# Mutating a minibinder against a HIT domain-containing protein

The starting design was a helical, 92-residue minibinder modelled against a HIT domain-containing protein from Pseudomonadota.

Target sequence: MADLHPRLAADTYSLGRFPLSRLLLMNDRTYPWFILVPDREGVSEIQDLSQEDQIALIRESSLLSRAIRATLHPTRINVAALGNMVPQLHVHHIARFEDDPAWPGPVWGFGPAIPYLIPEVRSRIQPLAARLGEDFVLDPQWRAMKVAGVR

Starting design: GEEDDEELDEEEVEDVIIEYREENSEELQARLNFINNSEDPEAHKKLDEFDEKLEKAKTRKEVIKILKELKAYINEYFKKHGIELDPEREII

Computed backbone of the complex, before any changes:
């Protein structure tokens, strides 16, 4: 298992895992903002992945995007990999609405983050998880029967 | 206080946890997220132990005591491992 870059680990909730990628939620409830991180060491950009893993990443991105569309009905989904501050390959998937605060610009650099409360994270992921496919493994902390805690 | 000794149900315990995390700043939540997202099974087991204690807690006083112990554990974890999180959020 590849370690998450400290900034990614600190700024996100881990929602679960696809066969290749970890699925993270950015801790900014202003935007429904998901991140795929391929679980491979030493990968900074897409071309660093094997051809098979590049295909897996796109399949997982497509699964995530379909789930976002089906549950959140955004105007658009923005997909981006930046890497200037956090070199570990991570691919943002951000549900955008014409009335969101940054529209039509990118979400980066627009105002301060507004952190989630734990129940809000749970509400975000539970409908999505049902649509992420049989190979997606939801993190146990987000299951409906989980009592509130710190793990 | 007397309010701190009142028995709480599961929902009220969750409210105390949420309140404590909000009052103790964005930094505490980021550090907790860091540990939960890490590949450190010993740290994860320790957090599981705190969750077990919280599940059994019946009063606000008990919940707050457990959360203070958690905060102390997190502080020692970061000190022991020499981990510093950049407080400035940059474009990632």
């Amino acid at each position: 298992m590849a370690d998450l870059h400290p900034r990614l680990a600190a700024d996100t909730y881990s929602l679960g895992r696809f066969p290749l990628s970890r699925l993270l939620l950015m801790n900014d409830r202003t935007y429904p903002w998901f991140i795929l991180v391929p679980d491979r060491e030493g990968v900074s950009e897409i071309q660093d992945l094997s051809q098979e893993d590049q295909i897996a990443l796109i399949r997982e991105s497509s699964l995530l995007s379909r789930a976002i569309r089906a549950t959140l009905h955004p105007t658009r989904i923005n997909v981006a990999a930046l890497g200037n501050m956090v070199p570990q390959l991570h691919v943002h998937h951000i549900a955008r609405f014409e009335d969101d605060p940054a529209w039509p610009g990118p979400v980066w650099g627009f105002g301060p983050a507004i952190p989630y409360l734990i129940p809000e994270v749970r509400s975000r992921i539970q409908p999505l998880a049902a649509r992420l496919g049989e190979d997606f493994v939801l993190d146990p902390q987000w299951r409906a029967m989980k009592v509130a805690g710190v793990r | 206080g007397e309010e701190d000794d009142e028995e709480l149900d599961e929902e009220e315990v969750e409210d105390v946890i949420i309140e404590y995390r909000e009052e103790n700043s964005e930094e505490l939540q980021a550090r907790l997220n860091f540990i939960n997202n890490s590949e450190d099974p010993e740290a994860h087991k320790k957090l599981d132990e705190f969750d077990e204690k919280l599940e059994k807690a019946k009063t606000r006083k008990e919940v707050i005591k457990i959360l203070k112990e958690l905060k102390a554990y997190i502080n020692e974890y970061f000190k022991k491992h020499g981990i510093e999180l950049d407080p400035e959020r940059e474009i990632i």

Binder helix 2 lay along the target's N-terminal region, around Ala9 to Tyr13, while helix 1 rested on target Leu117 to Arg122. The target's tail, Lys146 to Arg151, met side chains from all four helices, and the binder's last residues reached target Trp108.

The structures and binding effects below were computed, so they are plausible guesses rather than measurements.

## Trial 1: p.Arg21Lys, p.Gln29Ile, p.Leu85Val

Binder Arg21 touched target Ile118 and Gly149, Gln29 hydrogen-bonded to target Tyr13, and Leu85 rested on target Ala10. The predicted effect was unfavorable for binding. No reliable placement emerged, leaving the responsible mutation unclear.

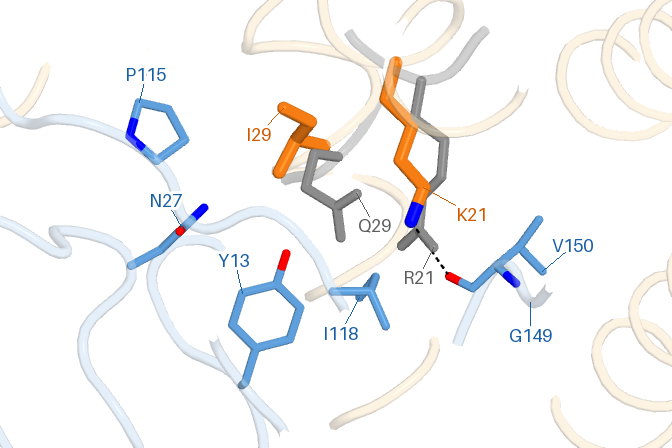
Binder p.Arg21Lys and p.Gln29Ile near target Tyr13, Ile118 and Gly149, with old side chains gray, new ones orange and target residues blue. Only one of the repeated predictions is pictured each time, with dashes for its possible hydrogen bonds; the discussion ignores those that don't recur across predictions.

## Trial 2: p.Asn37Leu, p.Leu47Pro

Binder Asn37 hydrogen-bonded to the target backbone at Ala9, Thr12 and Ser14, and Leu47 lay against target Arg151. The variant was predicted to bind less avidly than the starting design. Its position was uncertain. Leucine cannot replace an amide's hydrogen bonds, and proline may have disrupted helix 3.

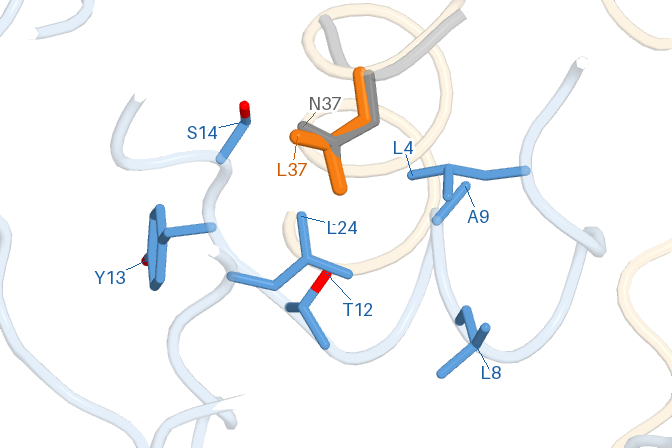
Binder p.Asn37Leu, overlaid on the earlier pose, near target Ala9, Thr12 and Ser14.

## Trial 3: p.Asn33Glu, p.Asp48Tyr

Binder Asn33 hydrogen-bonded to target Thr12's backbone, and Asp48 formed a salt bridge with target Arg151. Together the mutations lowered predicted affinity. The complex became uncertain, perhaps through loss of the amide donor, the charge pair or both.

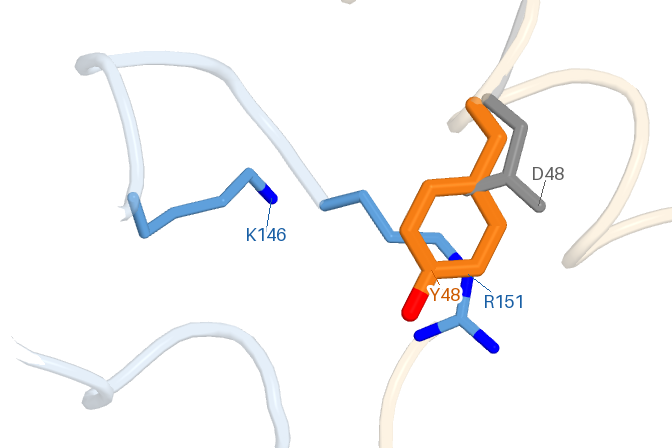
Binder p.Asp48Tyr, overlaid on the earlier pose, near target Lys146 and Arg151.

## Trial 4: p.Arg31Lys, p.Glu90Gln

Binder Arg31 had no lasting target contact, and Glu90 grazed target Met85. The pair was a predicted gain for binding and was carried forward. Lys31 stayed off the interface, while Gln90 settled against target Arg7. That contact may have helped, though neither mutation was tried alone.

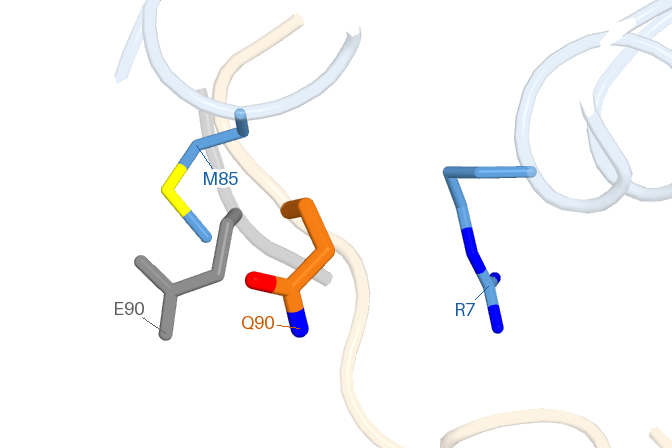
Binder p.Glu90Gln near target Arg7 and Met85.

## Trial 5: p.Glu14Gln, p.Gln29Asn, p.Asn37Leu

Binder Glu14 paired with target Arg122, Gln29 touched target Tyr13, and Asn37 hydrogen-bonded to the target backbone. These interface mutations strongly disfavored predicted binding. No dependable pose remained, possibly because both a salt bridge and Asn37's amide were removed.

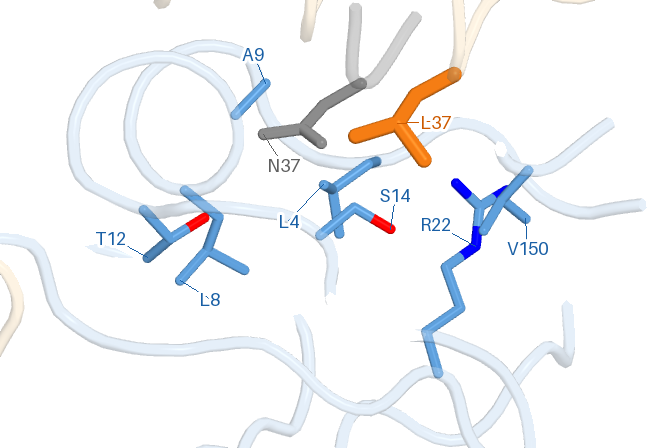
Binder p.Asn37Leu near target Leu4, Ala9, Thr12 and Arg22.

## Trial 6: p.Leu85Tyr, p.Gln90Tyr

In the binder's terminal loop, Leu85 touched target Ala10 and Gln90 touched target Arg7. The computed binding outlook was strongly negative. The variant could not be placed reliably, and the rings may have been too bulky for this loop.

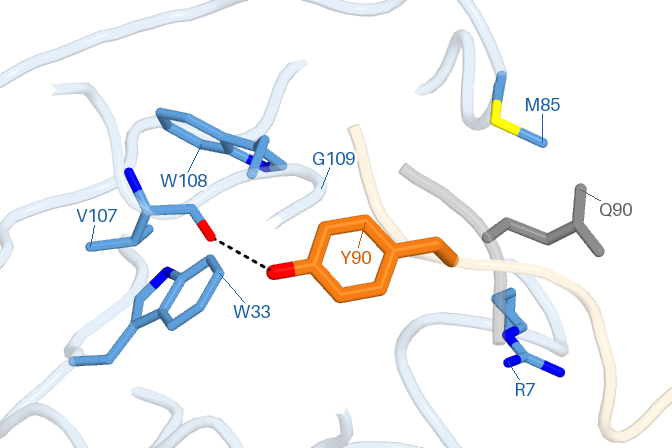
Binder p.Gln90Tyr near target Arg7, Met85 and Trp108.

## Trial 7: p.His44Ala

Binder His44 leaned on target Arg151 and hydrogen-bonded to it through its own backbone. The predicted effect was neutral for binding, and histidine stayed. Ala44 only brushed that arginine, but binder Asn36 gained contact with it, perhaps compensating for the missing ring.

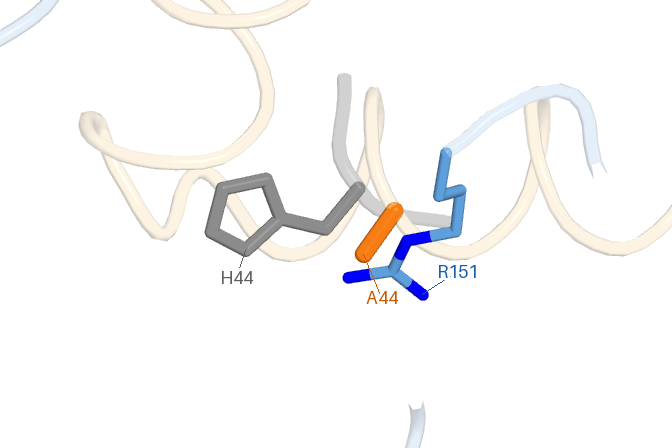
Binder p.His44Ala near target Arg151.

## Trial 8: p.Glu39Asn

Binder loop residue Glu39 touched target Met1 and Asp3 and formed salt bridges with target Arg17 and Arg22. The variant was expected to bind more avidly than the best design so far, and replaced it. Asn39 traded the salt bridges for hydrogen bonds to target Asp3 and Met1's backbone. A neutral amide probably suited the neighboring aspartate better than another negative charge.

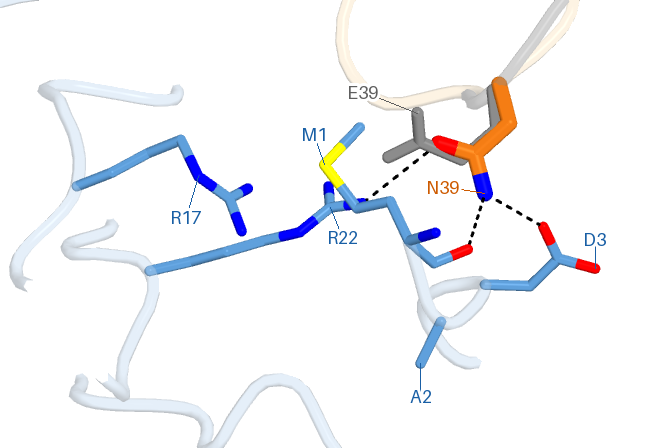
Binder p.Glu39Asn near target Met1, Asp3, Arg17 and Arg22.

## Trial 9: p.Arg21Glu, p.Glu26Ala, p.Phe34Tyr

Binder Arg21 contacted target Ile118 and Val150, Glu26 touched target Pro115, and Phe34 covered target Pro6, Ala9 and Ala10. The mutations raised predicted affinity and were kept. Tyr34 preserved the ring's contacts, while Glu21 and Ala26 largely left the interface. Binder Asp51 gained a hydrogen bond to target Arg151's backbone, but other contacts disappeared, leaving no clear explanation.

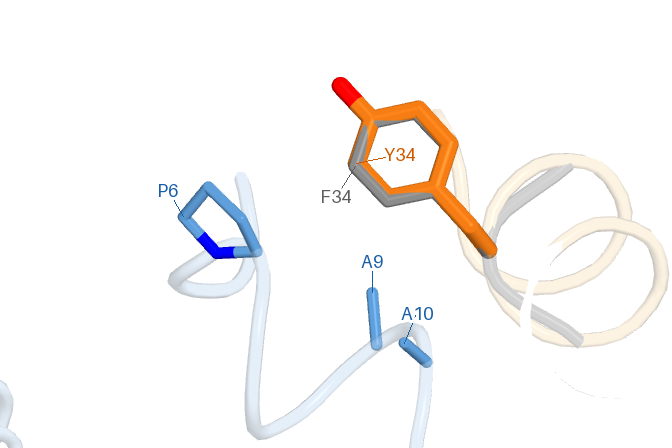
Binder p.Phe34Tyr near target Pro6, Ala9 and Ala10.

## Trial 10: p.Asp51Ile, p.Glu55Asp

On binder helix 3, Asp51 paired with target Lys146 and hydrogen-bonded to the backbone of target Val150 and Arg151; Glu55 touched target Val147. The change was a predicted loss for binding. Ile51 offered only packing, and Asp55's new backbone hydrogen bond to target Lys146 apparently could not replace the lost polar contacts.

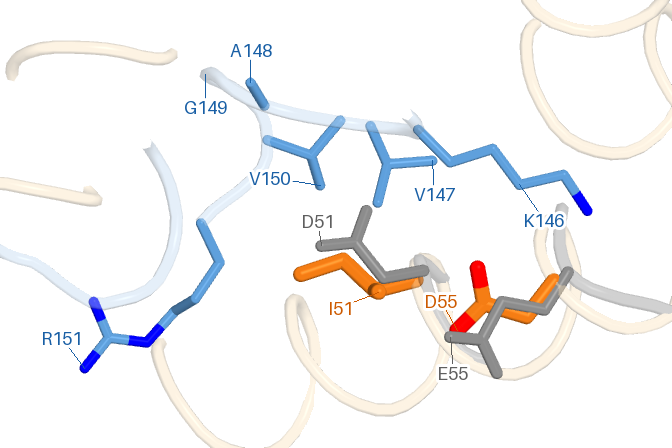
Binder p.Asp51Ile and p.Glu55Asp near target Lys146 through Arg151.

## Trial 11: p.Asn24Glu

Binder Asn24 sat in a loop without a stable target partner. The mutation had a neutral influence on predicted binding and was not kept. Glu24 also found no partner, which probably explained the tolerance.

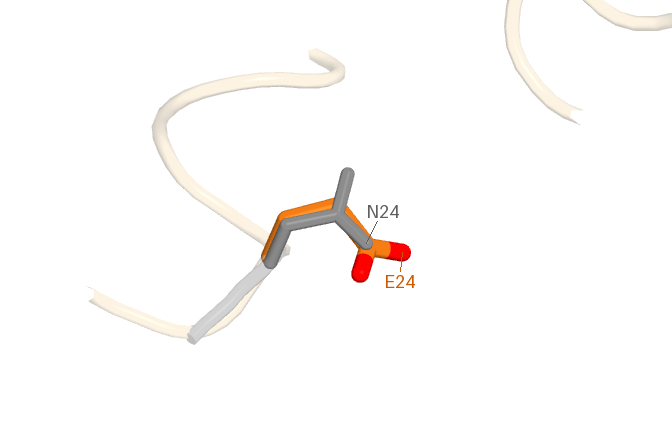
Binder p.Asn24Glu, with no target residue close enough to draw.

## Trial 12: p.Glu10Gln, p.Glu88Ser

Binder Glu10 lay against target Val147, and Glu88 skimmed target Met85. The computed binding outlook was neutral, and neither mutation was retained. Gln10 kept its contact and Ser88 had no persistent one, suggesting that neither charge mattered much.

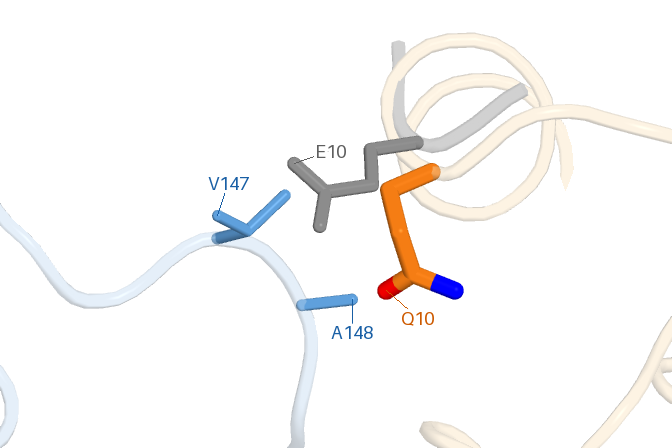
Binder p.Glu10Gln near target Val147 and Ala148.

## Trial 13: p.Glu22Leu, p.Ile64Arg

Binder Glu22, on helix 1, touched target Leu117, while Ile64 lay off the interface. The predicted effect was favorable for binding, and both mutations were carried forward. Leu22 met the same target leucine, plausibly as a better hydrophobic match. Arg64 made no lasting contact, though its contribution could not be excluded.

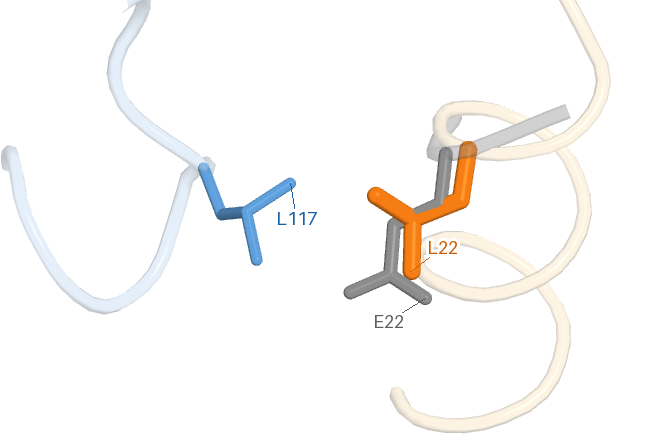
Binder p.Glu22Leu near target Leu117.

## Trial 14: p.Glu88Asp

Binder Glu88 scarcely reached target Met85. The variant was predicted to bind about as well as the best design so far, which stood. The shorter Asp88 lost that marginal contact, apparently at little cost.

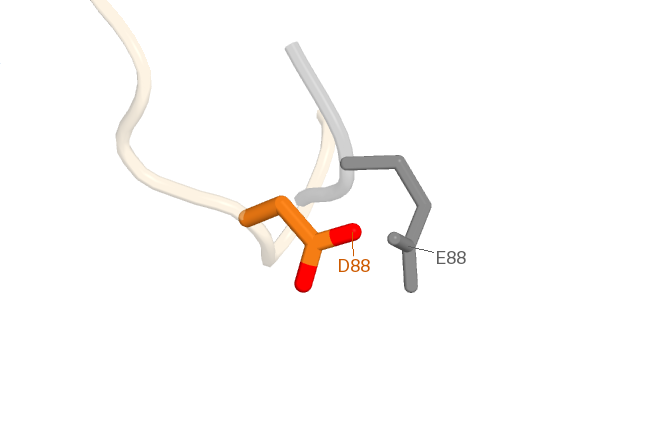
Binder p.Glu88Asp, with no target residue near enough to show.

## Trial 15: p.Leu70Tyr

Binder Leu70, on helix 4, packed against target Val150. The mutation sharply lowered predicted affinity. Tyr70 still touched the valine, but binder Asn36 lost its hydrogen bond to it and binder Asp51 lost its packing there. The larger ring probably displaced the target's tail.

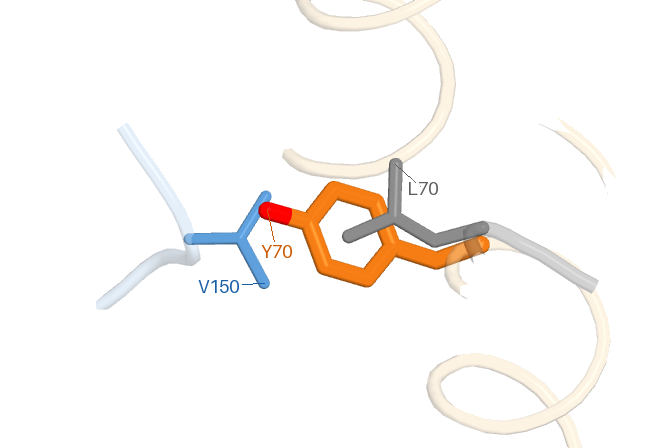
Binder p.Leu70Tyr near target Val150.

## Trial 16: p.Ala30Lys, p.Asp51Trp

Binder Ala30 sat against target Ala10, and Asp51 held target Lys146 and the tail's backbone. The pair was a large predicted loss for binding. Lys30 only grazed target Ala10 and Asp11, while Trp51 lay on target Val150 and Arg151 without aspartate's polar bonds. As with isoleucine, packing seemed a poor substitute, though Lys30 may also have hurt.

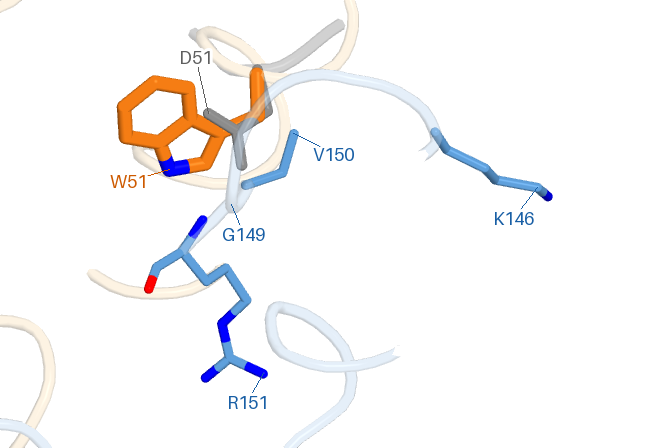
Binder p.Asp51Trp near target Lys146, Val150 and Arg151.

## Trial 17: p.His44Phe, p.Leu85Gln

Binder His44 touched target Arg151, and Leu85 covered target Pro6 and Ala10. These interface mutations strongly disfavored modelled binding. No trustworthy pose emerged. Glutamine may have fitted the nonpolar patch poorly, or phenylalanine may have crowded a site that tolerated alanine.

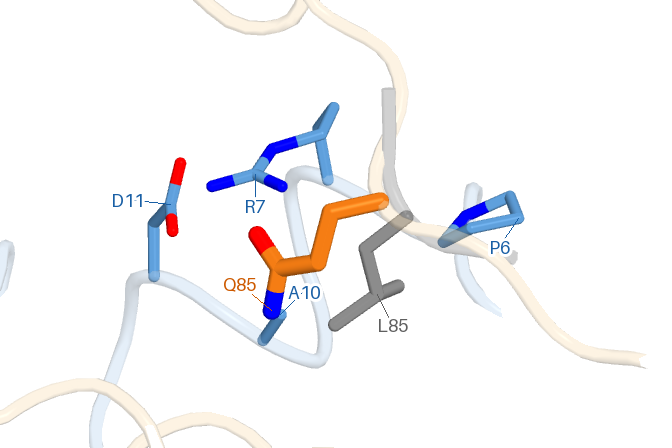
Binder p.Leu85Gln, overlaid on the earlier pose, near target Pro6 and Ala10.

## Trial 18: p.Glu14Arg, p.Asp86Leu, p.Gln90Phe

Binder Glu14 formed a salt bridge with target Arg122, Asp86 brushed target Arg7, and Gln90 grazed target Met85 and Val86. The computed binding outlook was strongly negative. Arg14 touched target Val147 instead, Leu86's backbone hydrogen-bonded to target Arg7, and Phe90 hardly engaged. Reversing the charge beside target Arg122 was a plausible cause, but was not isolated.

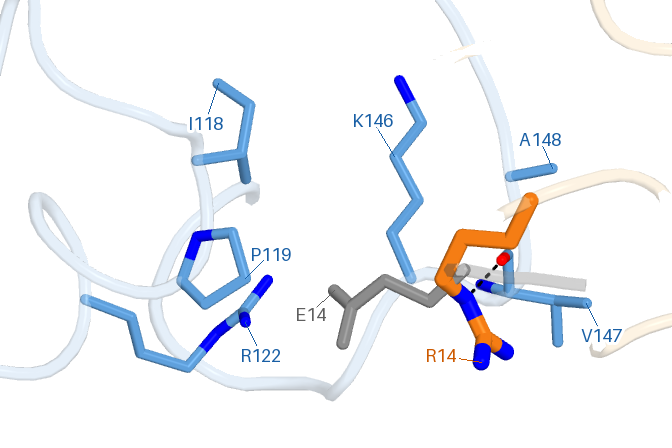
Binder p.Glu14Arg near target Arg122, Val147 and Ala148.

## The final design

The overall best design came from trial 13 and was predicted to bind far better than the start. It carried p.Arg21Glu, p.Glu22Leu, p.Glu26Ala, p.Arg31Lys, p.Phe34Tyr, p.Glu39Asn, p.Ile64Arg and p.Glu90Gln.

Final sequence: GEEDDEELDEEEVEDVIIEYELENSAELQAKLNYINNSNDPEAHKKLDEFDEKLEKAKTRKEVRKILKELKAYINEYFKKHGIELDPERQII

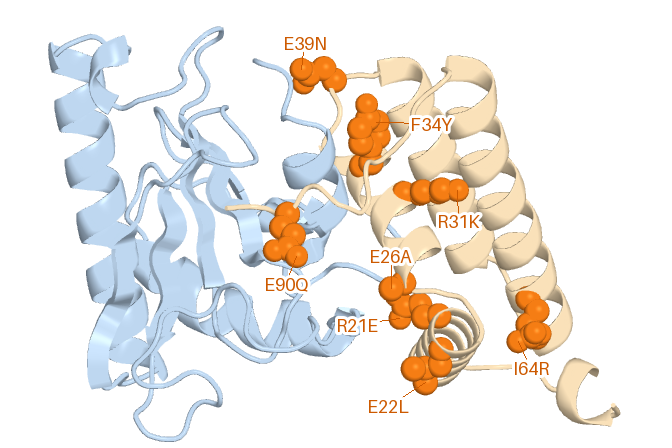
The final complex, with the target pale blue, the binder pale orange and side chains differing from the start as orange spheres.

## What the predictions favored

At the target's tail, the predictions favored binder Asp48 and Asp51 facing the positive charges, Asn36 bonding to the backbone, and Leu70 against target Val150. Along the target's N-terminal region, they favored amides at binder positions 33, 37 and 39, an aromatic ring at 34 and leucine at 85. On helix 1, they favored Glu14 opposite target Arg122 and Leu22 against target Leu117. Of these preferences, only those at 39 and 70 were isolated by single mutations.

Binder positions 10, 24 and 88 tolerated the polar swaps tried. The predictions argued against tyrosine at 70 and, on the evidence of combined mutations, against aromatic rings at 90, proline in helix 3, removing Glu14's negative charge, and hydrophobic replacements for Asn37 or Asp51, whose polar groups held the target's backbone.